Working Through Mutations in an Antibody Against Beta-Lactamase HcpA

The target is beta-lactamase HcpA: MYRTGKGIKQDDFKAVKFYQKACDLKSGSGCFNLGIMYRTGKGIKQDDFKAVKFYQKACDLKSGSGCVNLGFMYELARALNKMILKQ
The starting binder is an antibody Fv, heavy chain and light chain, each numbered sequentially: VH: QVQLVQSGGGVVQPRRSLRLSCAASGFDFSVKFMHWVRQAPGKGLEWVAVIFAVIGPTYYADSVKGRFTVSRDNSKNTLYLQMNSLRAEDTSVYYCARARLVLIPDGVVHEVGDTWGQGTLVTVSS VL: QPVLTQPPSASGSPGQRVTISCSGSSSYIERLYINWYQQLPGTAPKLLIYSNNKRPSGVPDRFSGSKSGTSASLAISGLQSEDEAVYYCAAIDTNGSLYVVFGGGTKLTVL

Co-folded model of the target and the binder:
């Protein structure tokens, strides 16, 4: 497992590849961590839609962290939509 | 203004059922995770269950698995706890609580209750 | 099942500083975020501290939280008679499934 903040971009890139493989093998924690990498843009281009996708896979695979992070993304999306609609 | 108002408690015999209600107002109930937490007389807090808001599982403490069911009706802004096969050890004040989700650098943390209902006493006695 | 351990009681005089500990195994509490709840007599719990050391709006700054290694602490400075309550630490573990644990509670007496 690659350490956050020791951080050359290559270490984050290797972490993303590891989590992609783990998620493909049905690891809930792998899918969750891949979602985190997409949300933060560490080792891969930042993408909230892909973060949600992988949080959903993690939640379907019974990852508590995946389900919690998915719930936050929906809560945030609801709050942003309310702000846009008021303008 | 944020408020959780509970109802449905009472005295009930063992092996019977009871449904608790928790009516929410002052916030968007449909996007909030909700918990049930109980407290036996003179004892500490014990987590019972959580229900997620949009899509996601319910989770239960081992002591209530298979007997209790948490549910919600977002059209009525109401949280429910269906308690079946009640036992004397289920005697408690039951609280509903609104979860708080907090963004930190490497994810989201989940906190049990930033707002709590007033509590509903359930007494299970023969 | 993981356990959070608190002393059953604590005491202090008005104006003093009191700390309440919350401990678990080193690997358990170190990776978790600790919340603190205040329960005044006959009332529902109230969130006092979240994410180890953050105060929600409306909580006086004389309440503070910290976490170091295997232990978390709640500190109450400038102790007042209305601080007499039971204090609970809590954590939610989502590293696998999901479960919530409360400490046993610490009854604070103001002398």
């Amino acid at each position: 497992m690659y350490r956050t903040g020791k951080g050359i971009k290559q270490d984050d890139f290797k972490a993303v590849k590891f989590y992609q493989k783990a998620c493909d093998l049905k690891s809930g924690s792998g899918c969750f961590n891949l979602g985190i990498m997409y949300r933060t843009g560490k080792g891969i281009k930042q993408d909230d839609f892909k973060a949600v996708k992988f949080y959903q896979k993690a939640c379907d695979l019974k990852s508590g962290s995946g389900c919690v992070n998915l719930g936050f993304m929906y809560e945030l999306a609801r709050a942003l939509n309310k702000m846009i609609l008021k303008q | 203004q944020v408020q959780l108002v509970q109802s449905g408690g009472g005295v009930v015999q063992p092996r019977r059922s009871l449904r608790l209600s928790c009516a929410a107002s002052g916030f968007d109930f449909s996007v909030k995770f909700m918990h049930w937490v109980r407290q036996a007389p003179g004892k500490g807090l014990e987590w019972v269950a959580v229900i997620f808001a949009v899509i996601g599982p319910t989770y239960y403490a081992d002591s209530v698995k298979g007997r209790f069911t948490v549910s919600r009706d977002n059209s009525k802004n109401t949280l429910y706890l269906q308690m079946n096969s009640l036992r004397a050890e289920d005697t408690s004040v039951y609280y509903c609580a609104r979860a708080r989700l907090v963004l930190i650098p490497d994810g989201v943390v989940h906190e049990v209750g930033d707002t709590w209902g007033q509590g509903t006493l359930v007494t299970v006695s023969s | 099942q993981p356990v959070l351990t608190q002393p059953p009681s604590a005491s202090g005089s008005p104006g003093q500083r009191v700390t309440i500990s919350c401990s678990g195994s080193s690997s358990y509490i170190e990776r978790l975020y600790i919340n603190w709840y205040q329960q005044l007599p006959g009332t529902a719990p109230k969130l006092l501290i979240y994410s180890n050391n953050k105060r929600p709006s409306g909580v006086p700054d004389r309440f503070s939280g910290s976490k170091s290694g295997t232990s978390a602490s709640l500190a109450i400075s400038g102790l007042q008679s209305e601080d007499e309550a039971v204090y609970y630490c809590a954590a939610i573990d989502t590293n696998g499934s999901l479960y919530v644990v409360f400490g046993g509670g610490t009854k604070l007496t103001v002398l």
The structures here are computed, and so are the binding changes: they are a model's predictions, not laboratory observations.

Are the heavy-chain mutations F52Y, Y59I and D106N, made together, harmful or helpful? Harmful, apparently: the mutant is predicted to bind worse than the starting design, which remains the best design so far. In CDR-H2, F52 rests against C67 and V68 of the target, and Y52 keeps only C67. Y59, also in CDR-H2, and D106, in CDR-H3, make only slight contacts, and their replacements make none that last. Heavy-chain L101 gains G71. These are small shifts, and they don't show which mutation does the damage.

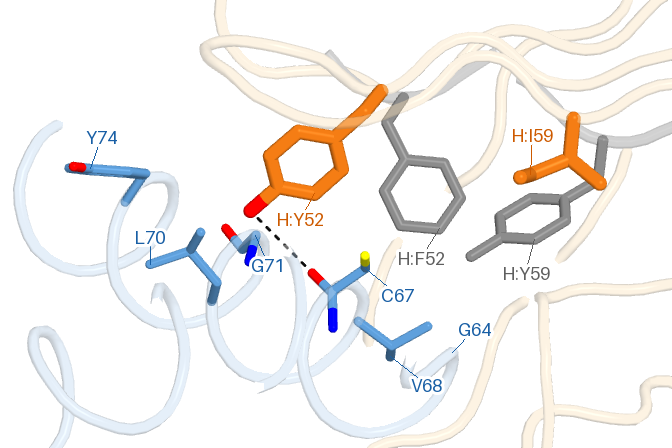
Heavy-chain F52Y and Y59I, with the old side chains in gray, the new ones in orange and target residues including C67 and V68 in blue. Only one of the repeated predictions is pictured each time, with dashes for its possible hydrogen bonds; the discussion ignores those that don't recur across predictions.

Is the mutant with heavy-chain S30E and V54W worse at binding than the best design so far? Yes, it is predicted to be worse, and it is set aside. S30, in CDR-H1, hydrogen-bonds to the target's R78, while V54, in CDR-H2, lies against Y74. The model can't place either new side chain reliably, so both contacts are in doubt. Charge alone would not predict trouble for E30 near a positive arginine. The bulk of W54 may be harder to accommodate, but the two mutations are not separated.

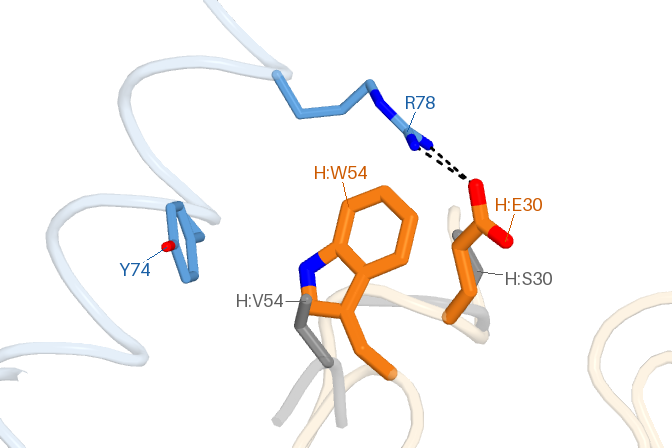
Heavy-chain V54W and S30E, with target residues Y74 and R78.

Do heavy-chain V31N and F33I, together with light-chain T94N, raise, lower or preserve binding to the target? They lower it, by the model's estimate, and the best design so far is unchanged. In CDR-H1, N31 keeps R78 but loses E75, and I33 loses the contacts F33 has with V68 and G71. In light-chain CDR-L3, T94 is held by hydrogen bonds to S65 and sits against G64 and S65, whereas N94 only grazes them. Heavy-chain V109 gains N69 and F72, but V108 lets go of V68 and N69, and K32 packs less well against E75. One likely factor is that isoleucine lacks the aromatic ring of F33, though no mutation is tested alone.

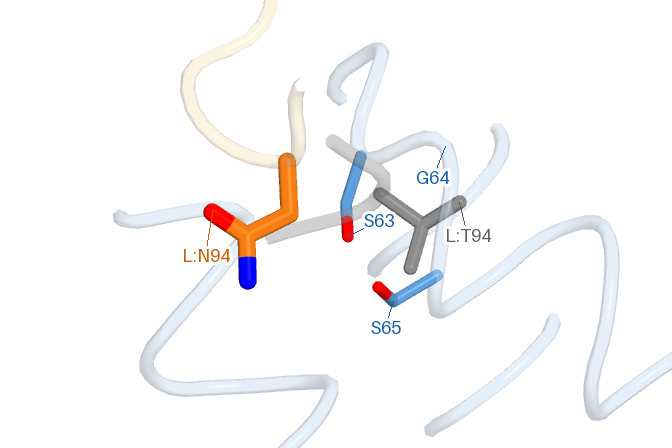
Light-chain T94N, with the old binder laid onto the new pose and target residues S63, G64 and S65.

Say we engineer heavy-chain G56L, V108I and H110D into the binder. Gain, loss, or no real change in binding? Loss, according to the prediction, so none of the three is kept. In CDR-H2, L56 finds a new contact with the target's L70. In CDR-H3, I108 keeps everything V108 has: V68, N69, F72 and the backbone hydrogen bond to N69. D110, however, only grazes V68, where H110 packs against it. Elsewhere, K32 loses its packing on E75 and L103 loses F72. A charged aspartate suits nonpolar V68 poorly, which may matter here, but the mutations arrive together.

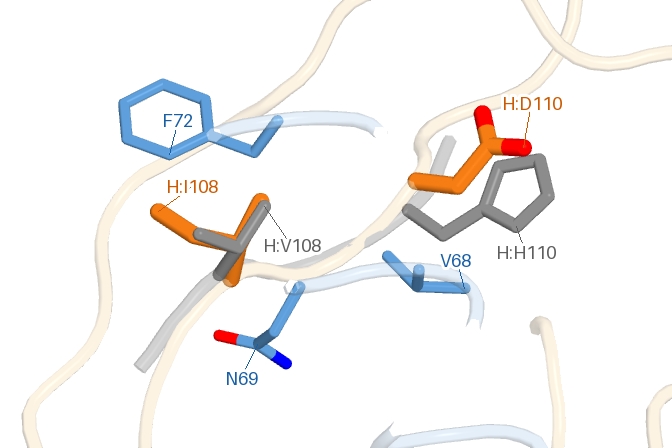
Heavy-chain V108I and H110D, with target residues V68, N69 and F72.

Is heavy-chain K32H harmful or helpful? Harmful, apparently, and by a large predicted margin, so K32 stays. This CDR-H1 lysine packs against the target's E75 and forms a salt bridge with it. The model finds no dependable position for H32. Because this mutation stands alone, the predicted loss belongs to it. The likely reason is charge: lysine is reliably positive opposite an acidic glutamate, and histidine is usually mostly neutral.

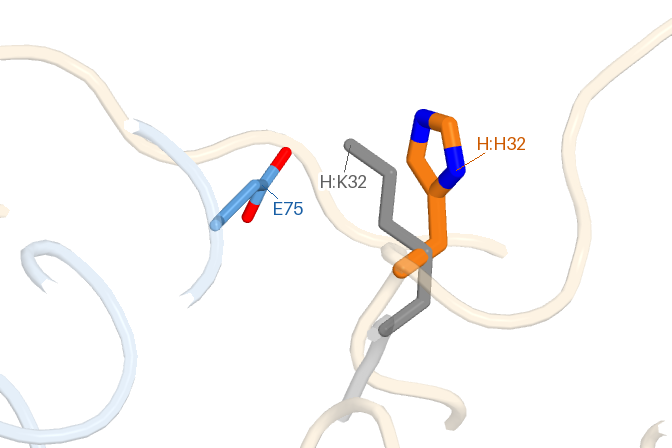
Heavy-chain K32H, with target residue E75.

Is the mutant with heavy-chain E111P and light-chain I92V worse at binding than the best design so far? No, it's predicted to be far better, and both mutations are carried forward. In CDR-H3, E111 has no lasting contact, while P111 lies against the target's V68. Light-chain position 92, in CDR-L3, touches nothing steadily before or after. Around P111 the loop's contacts are redistributed: V108 gives up V68, N69 and F72, V109 gains V68, G107 gains a backbone hydrogen bond to N69, and L101 reaches E75. Trading a charged side chain for a nonpolar one beside a valine plausibly helps, though I92V is not ruled out as a contributor.

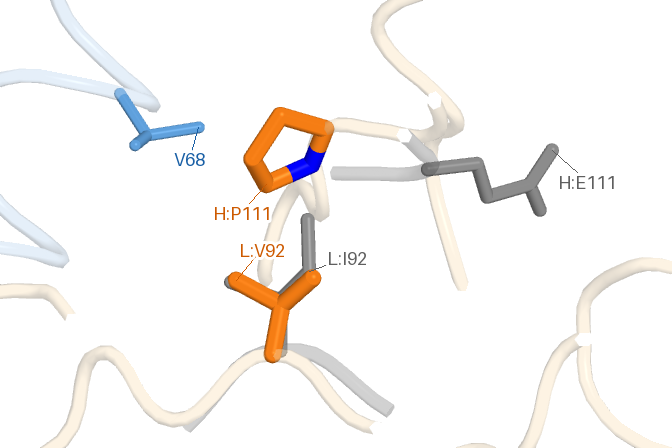
Heavy-chain E111P and light-chain I92V, with target residue V68.

Does heavy-chain F52G raise, lower or preserve binding to the target? It raises it, the model predicts, and G52 joins the best design so far. The surprise is in the contacts: F52 rests against C67 and V68, G52 touches nothing steadily, and nearby F33 loses G71. On contacts alone this looks like a step backward, so they don't explain the gain. The lesson is that a large aromatic side chain touching the target is not necessarily earning its place.

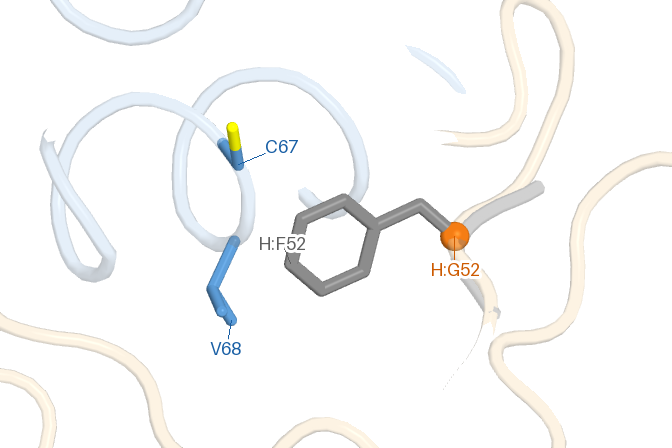
Heavy-chain F52G, with target residues C67 and V68.

Say we engineer heavy-chain R100L into the binder. Gain, loss, or no real change in binding? No real change is predicted, and R100 is retained. This CDR-H3 residue has no steady contact with the target, and neither does its replacement. Swapping a positive side chain for a nonpolar one is a drastic change, but with no partner at this position there is little for it to disturb.

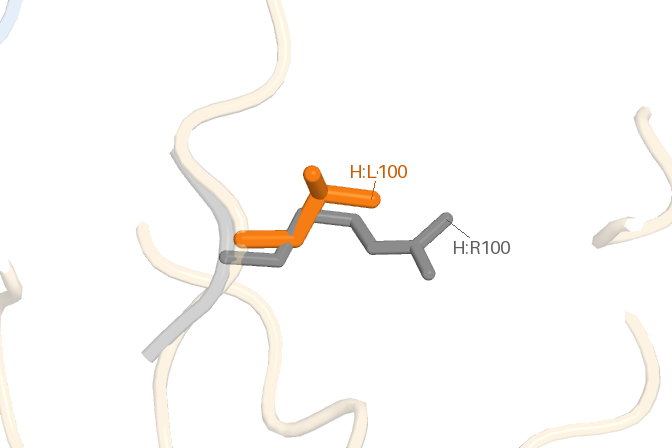
Heavy-chain R100L, with no target residue close enough to be drawn.

Are heavy-chain G56L and H110D, joined by light-chain N95S, harmful or helpful? Harmful, apparently: binding is predicted to be worse, and all three are dropped. L56 does make contact, now with the target's L70 and Y74. In CDR-H3, H110 only grazes V68 to begin with, and D110 loses even that. S95, in CDR-L3, makes slight contact with S65. Heavy-chain F33, I55 and L103 gain G71, Y74 and F72 respectively, while V54 loses Y74. With so many contacts gained, the list does not account for the result.

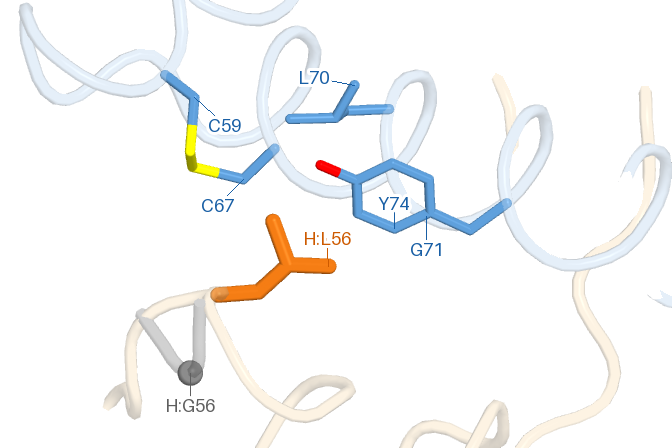
Heavy-chain G56L, with target residues C59, C67, L70, G71 and Y74.

Is the mutant with heavy-chain A53G, G56L and I104E worse at binding than the best design so far? No, it's predicted to be better, and all three mutations are carried forward. L56 again packs against the target's L70, a sensible match of nonpolar side chains. Position 53, in CDR-H2, and position 104, in CDR-H3, have no steady contact before or after. L103 gains F72, while V54 gives up Y74. L56 offers the most visible reason for the gain, but it has also appeared in weaker mutants, so its company matters.

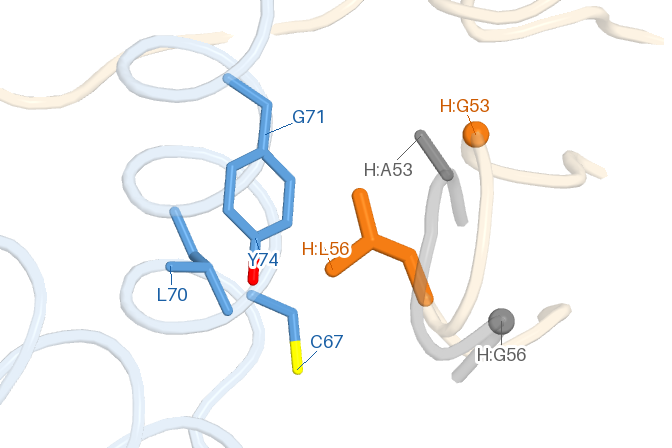
Heavy-chain G56L and A53G, with target residues C67, L70, G71 and Y74.

Does heavy-chain I55L raise, lower or preserve binding to the target? It preserves it, as far as the model can tell, and I55 stays. Neither side chain has a steady contact from this CDR-H2 position, though D28 picks up some packing on R78. Leucine and isoleucine are similar in size and equally nonpolar, so a neutral result is unsurprising.

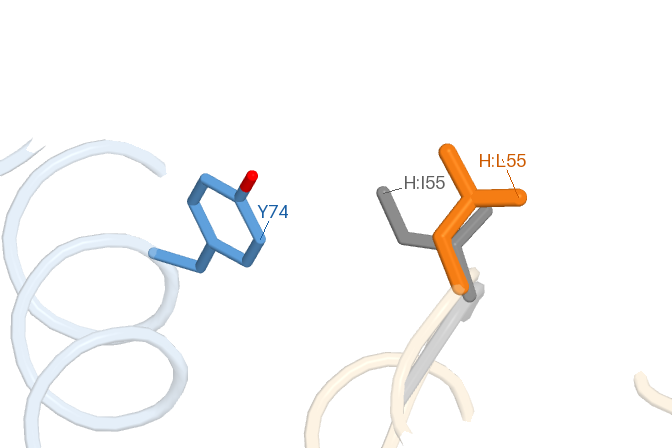
Heavy-chain I55L, with target residue Y74.

Say we engineer heavy-chain D28G and light-chain G96F into the binder. Gain, loss, or no real change in binding? Loss, in the model's view, and neither is kept. In CDR-H1, D28 forms a salt bridge with the target's R78, and G28 has no charge with which to replace it. In CDR-L3, G96 shares a backbone-to-backbone hydrogen bond with G64. F96 loses that bond and merely skims K62, S63 and G64, although light-chain L98 gains V68. Both losses could contribute, and the mutant cannot divide the blame.

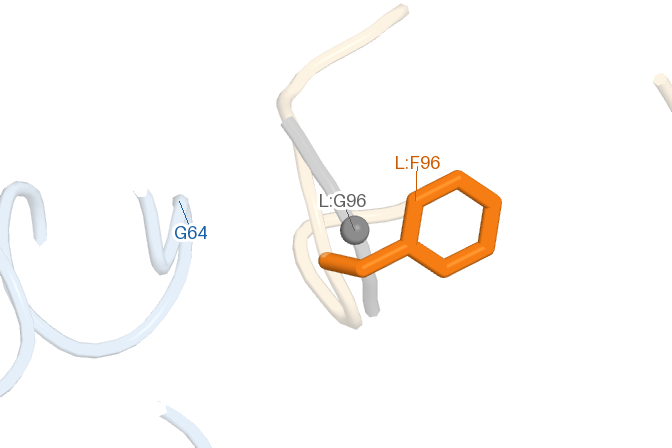
Light-chain G96F, with target residue G64.

Is heavy-chain K32S harmful or helpful? Harmful, apparently, with a large predicted drop in binding, so K32 is retained once more. The salt bridge to the target's E75 disappears, and S32 just grazes that residue. L101 gains G71, while V108 loses F32. Serine is short and uncharged, so it likely cannot do lysine's job opposite the glutamate. Like K32H, this is a single mutation, and the two agree.

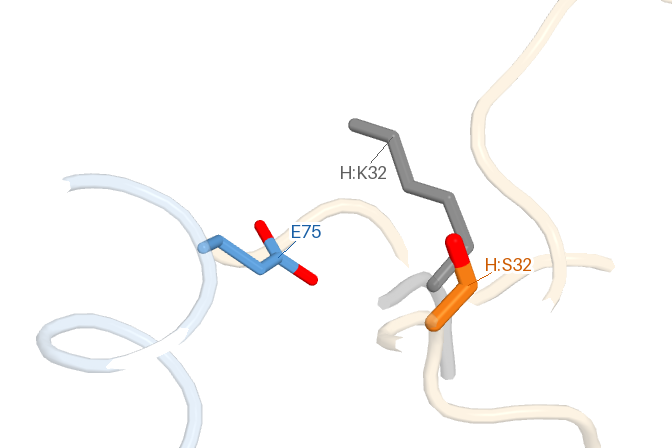
Heavy-chain K32S, with target residue E75.

Is the mutant with heavy-chain F33R, V108T and P111L worse at binding than the best design so far? Yes, far worse by prediction, and it is rejected. R33 forms a salt bridge with the target's E75 but gives up F33's contact with V68. T108 only skims F32, I36 and N69, where V108 packs against F32. L111 loses P111's hold on V68. Nearby, V31 loses E75, P57 loses C59, and L56 trades L70 for C67, while I55 gains L70 and G71. Giving up nonpolar contact with V68 at two positions probably costs more than one new salt bridge returns.

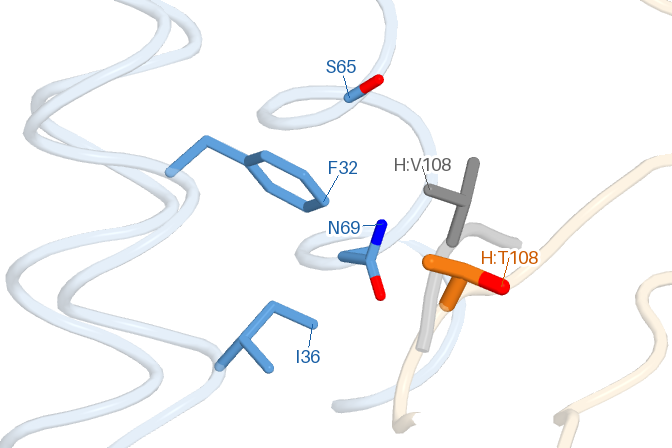
Heavy-chain V108T, with target residues F32, I36, S65 and N69.

Does light-chain S97Q raise, lower or preserve binding to the target? It preserves it, the model suggests, and S97 stays. At this CDR-L3 position both side chains make only slight contact with K62 and G64. Glutamine is longer but still polar and uncharged, and the extra length finds nothing new to hold.

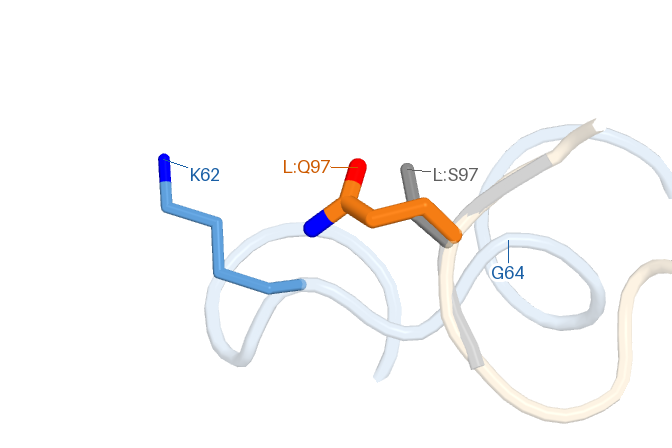
Light-chain S97Q, with target residues K62 and G64.

Say we engineer heavy-chain P57T, D106E and V109Y into the binder. Gain, loss, or no real change in binding? Loss is the prediction, and the best design so far stands. In CDR-H2, T57 keeps the target's C67 but loses C59. In CDR-H3, E106 grazes I36 just as D106 does. Y109 keeps F72 and the backbone hydrogen bond to N69, but no longer packs against V68 or N69. L56 and L103 lose L70 and F72, while V54 and I55 gain Y74 and L70. Tyrosine's size and polarity may suit this nonpolar spot less well than valine, though the mutations are not separated.

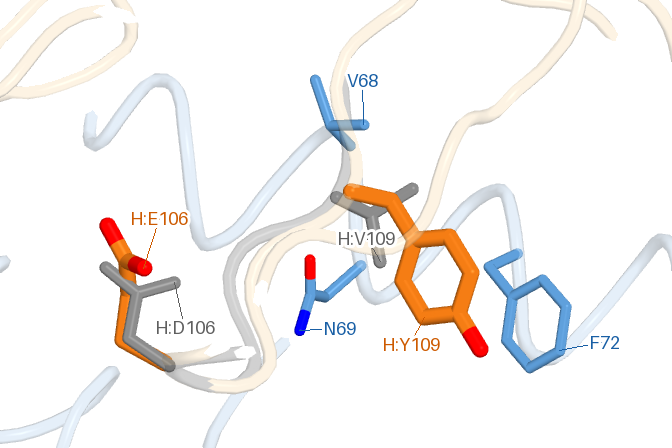
Heavy-chain V109Y and D106E, with target residues V68, N69 and F72.

Are heavy-chain P57R and light-chain S97N and L98F harmful or helpful? Harmful, apparently, and the predicted loss is large, so none is adopted. R57 keeps C67 and its side chain hydrogen-bonds to the backbone of C59, yet P57's packing on C59 is gone. N97 gains a backbone-to-backbone hydrogen bond with G64, and F98 packs against V68. L56 loses L70, which I55 gains, and V54 gains Y74. Most of the named changes add contacts, so the contacts don't explain the size of the loss.

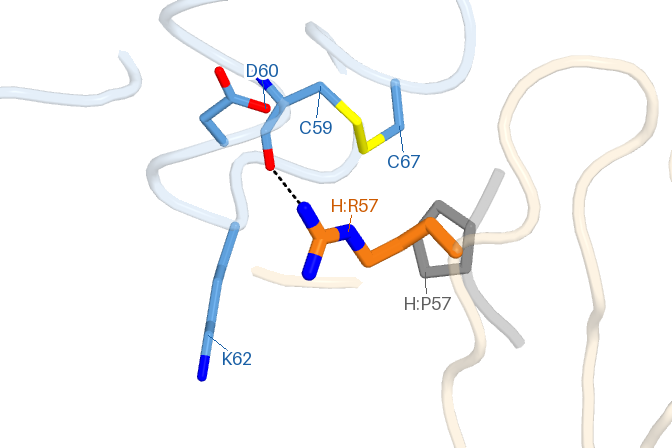
Heavy-chain P57R, with target residues C59, D60, K62 and C67.

The overall best is therefore the mutant that added heavy-chain A53G, G56L and I104E to the earlier E111P, F52G and light-chain I92V. It is predicted to bind far better than the starting design: VH: QVQLVQSGGGVVQPRRSLRLSCAASGFDFSVKFMHWVRQAPGKGLEWVAVIGGVILPTYYADSVKGRFTVSRDNSKNTLYLQMNSLRAEDTSVYYCARARLVLEPDGVVHPVGDTWGQGTLVTVSS VL: QPVLTQPPSASGSPGQRVTISCSGSSSYIERLYINWYQQLPGTAPKLLIYSNNKRPSGVPDRFSGSKSGTSASLAISGLQSEDEAVYYCAAVDTNGSLYVVFGGGTKLTVL

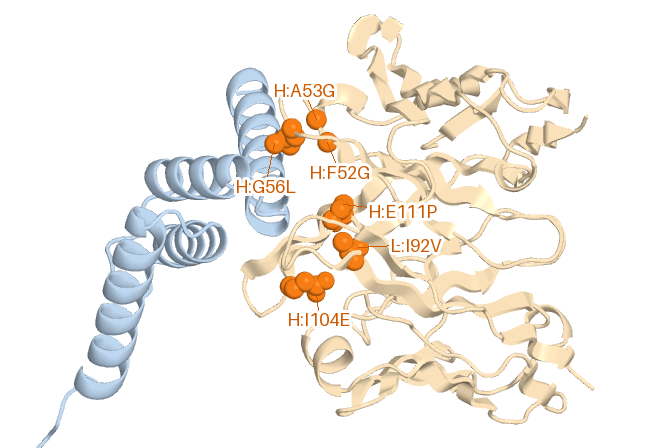
The whole final complex, with the target in pale blue, the binder in pale orange and the side chains that differ from the start as orange spheres.

What does this target want from a binder? The predictions speak most clearly at heavy-chain position 32: they favor a lysine facing E75, and both single replacements are heavily penalized. Close by, they favor keeping acidic D28 opposite R78 and aromatic F33 against V68, though those positions were tested only in combination. In CDR-H3, nonpolar side chains at 108, 109 and 111 suit the surface around F32, V68 and F72, with P111 part of the largest predicted gain. In CDR-H2, the predictions favor G52 over phenylalanine, P57 over threonine or arginine, and, in the right company, L56 against L70. In the light chain, T94 and G96 appear worth keeping for their hydrogen bonds to S65 and G64. Heavy-chain positions 55 and 100 and light-chain position 97 tolerate the single changes tried. What to avoid is losing the positive charge at 32 and, more tentatively, putting charge at 33 or aspartate at 110, which appears only in weaker mutants. Above all, a new contact is not a guarantee: several mutants gain contacts and are still predicted to bind worse.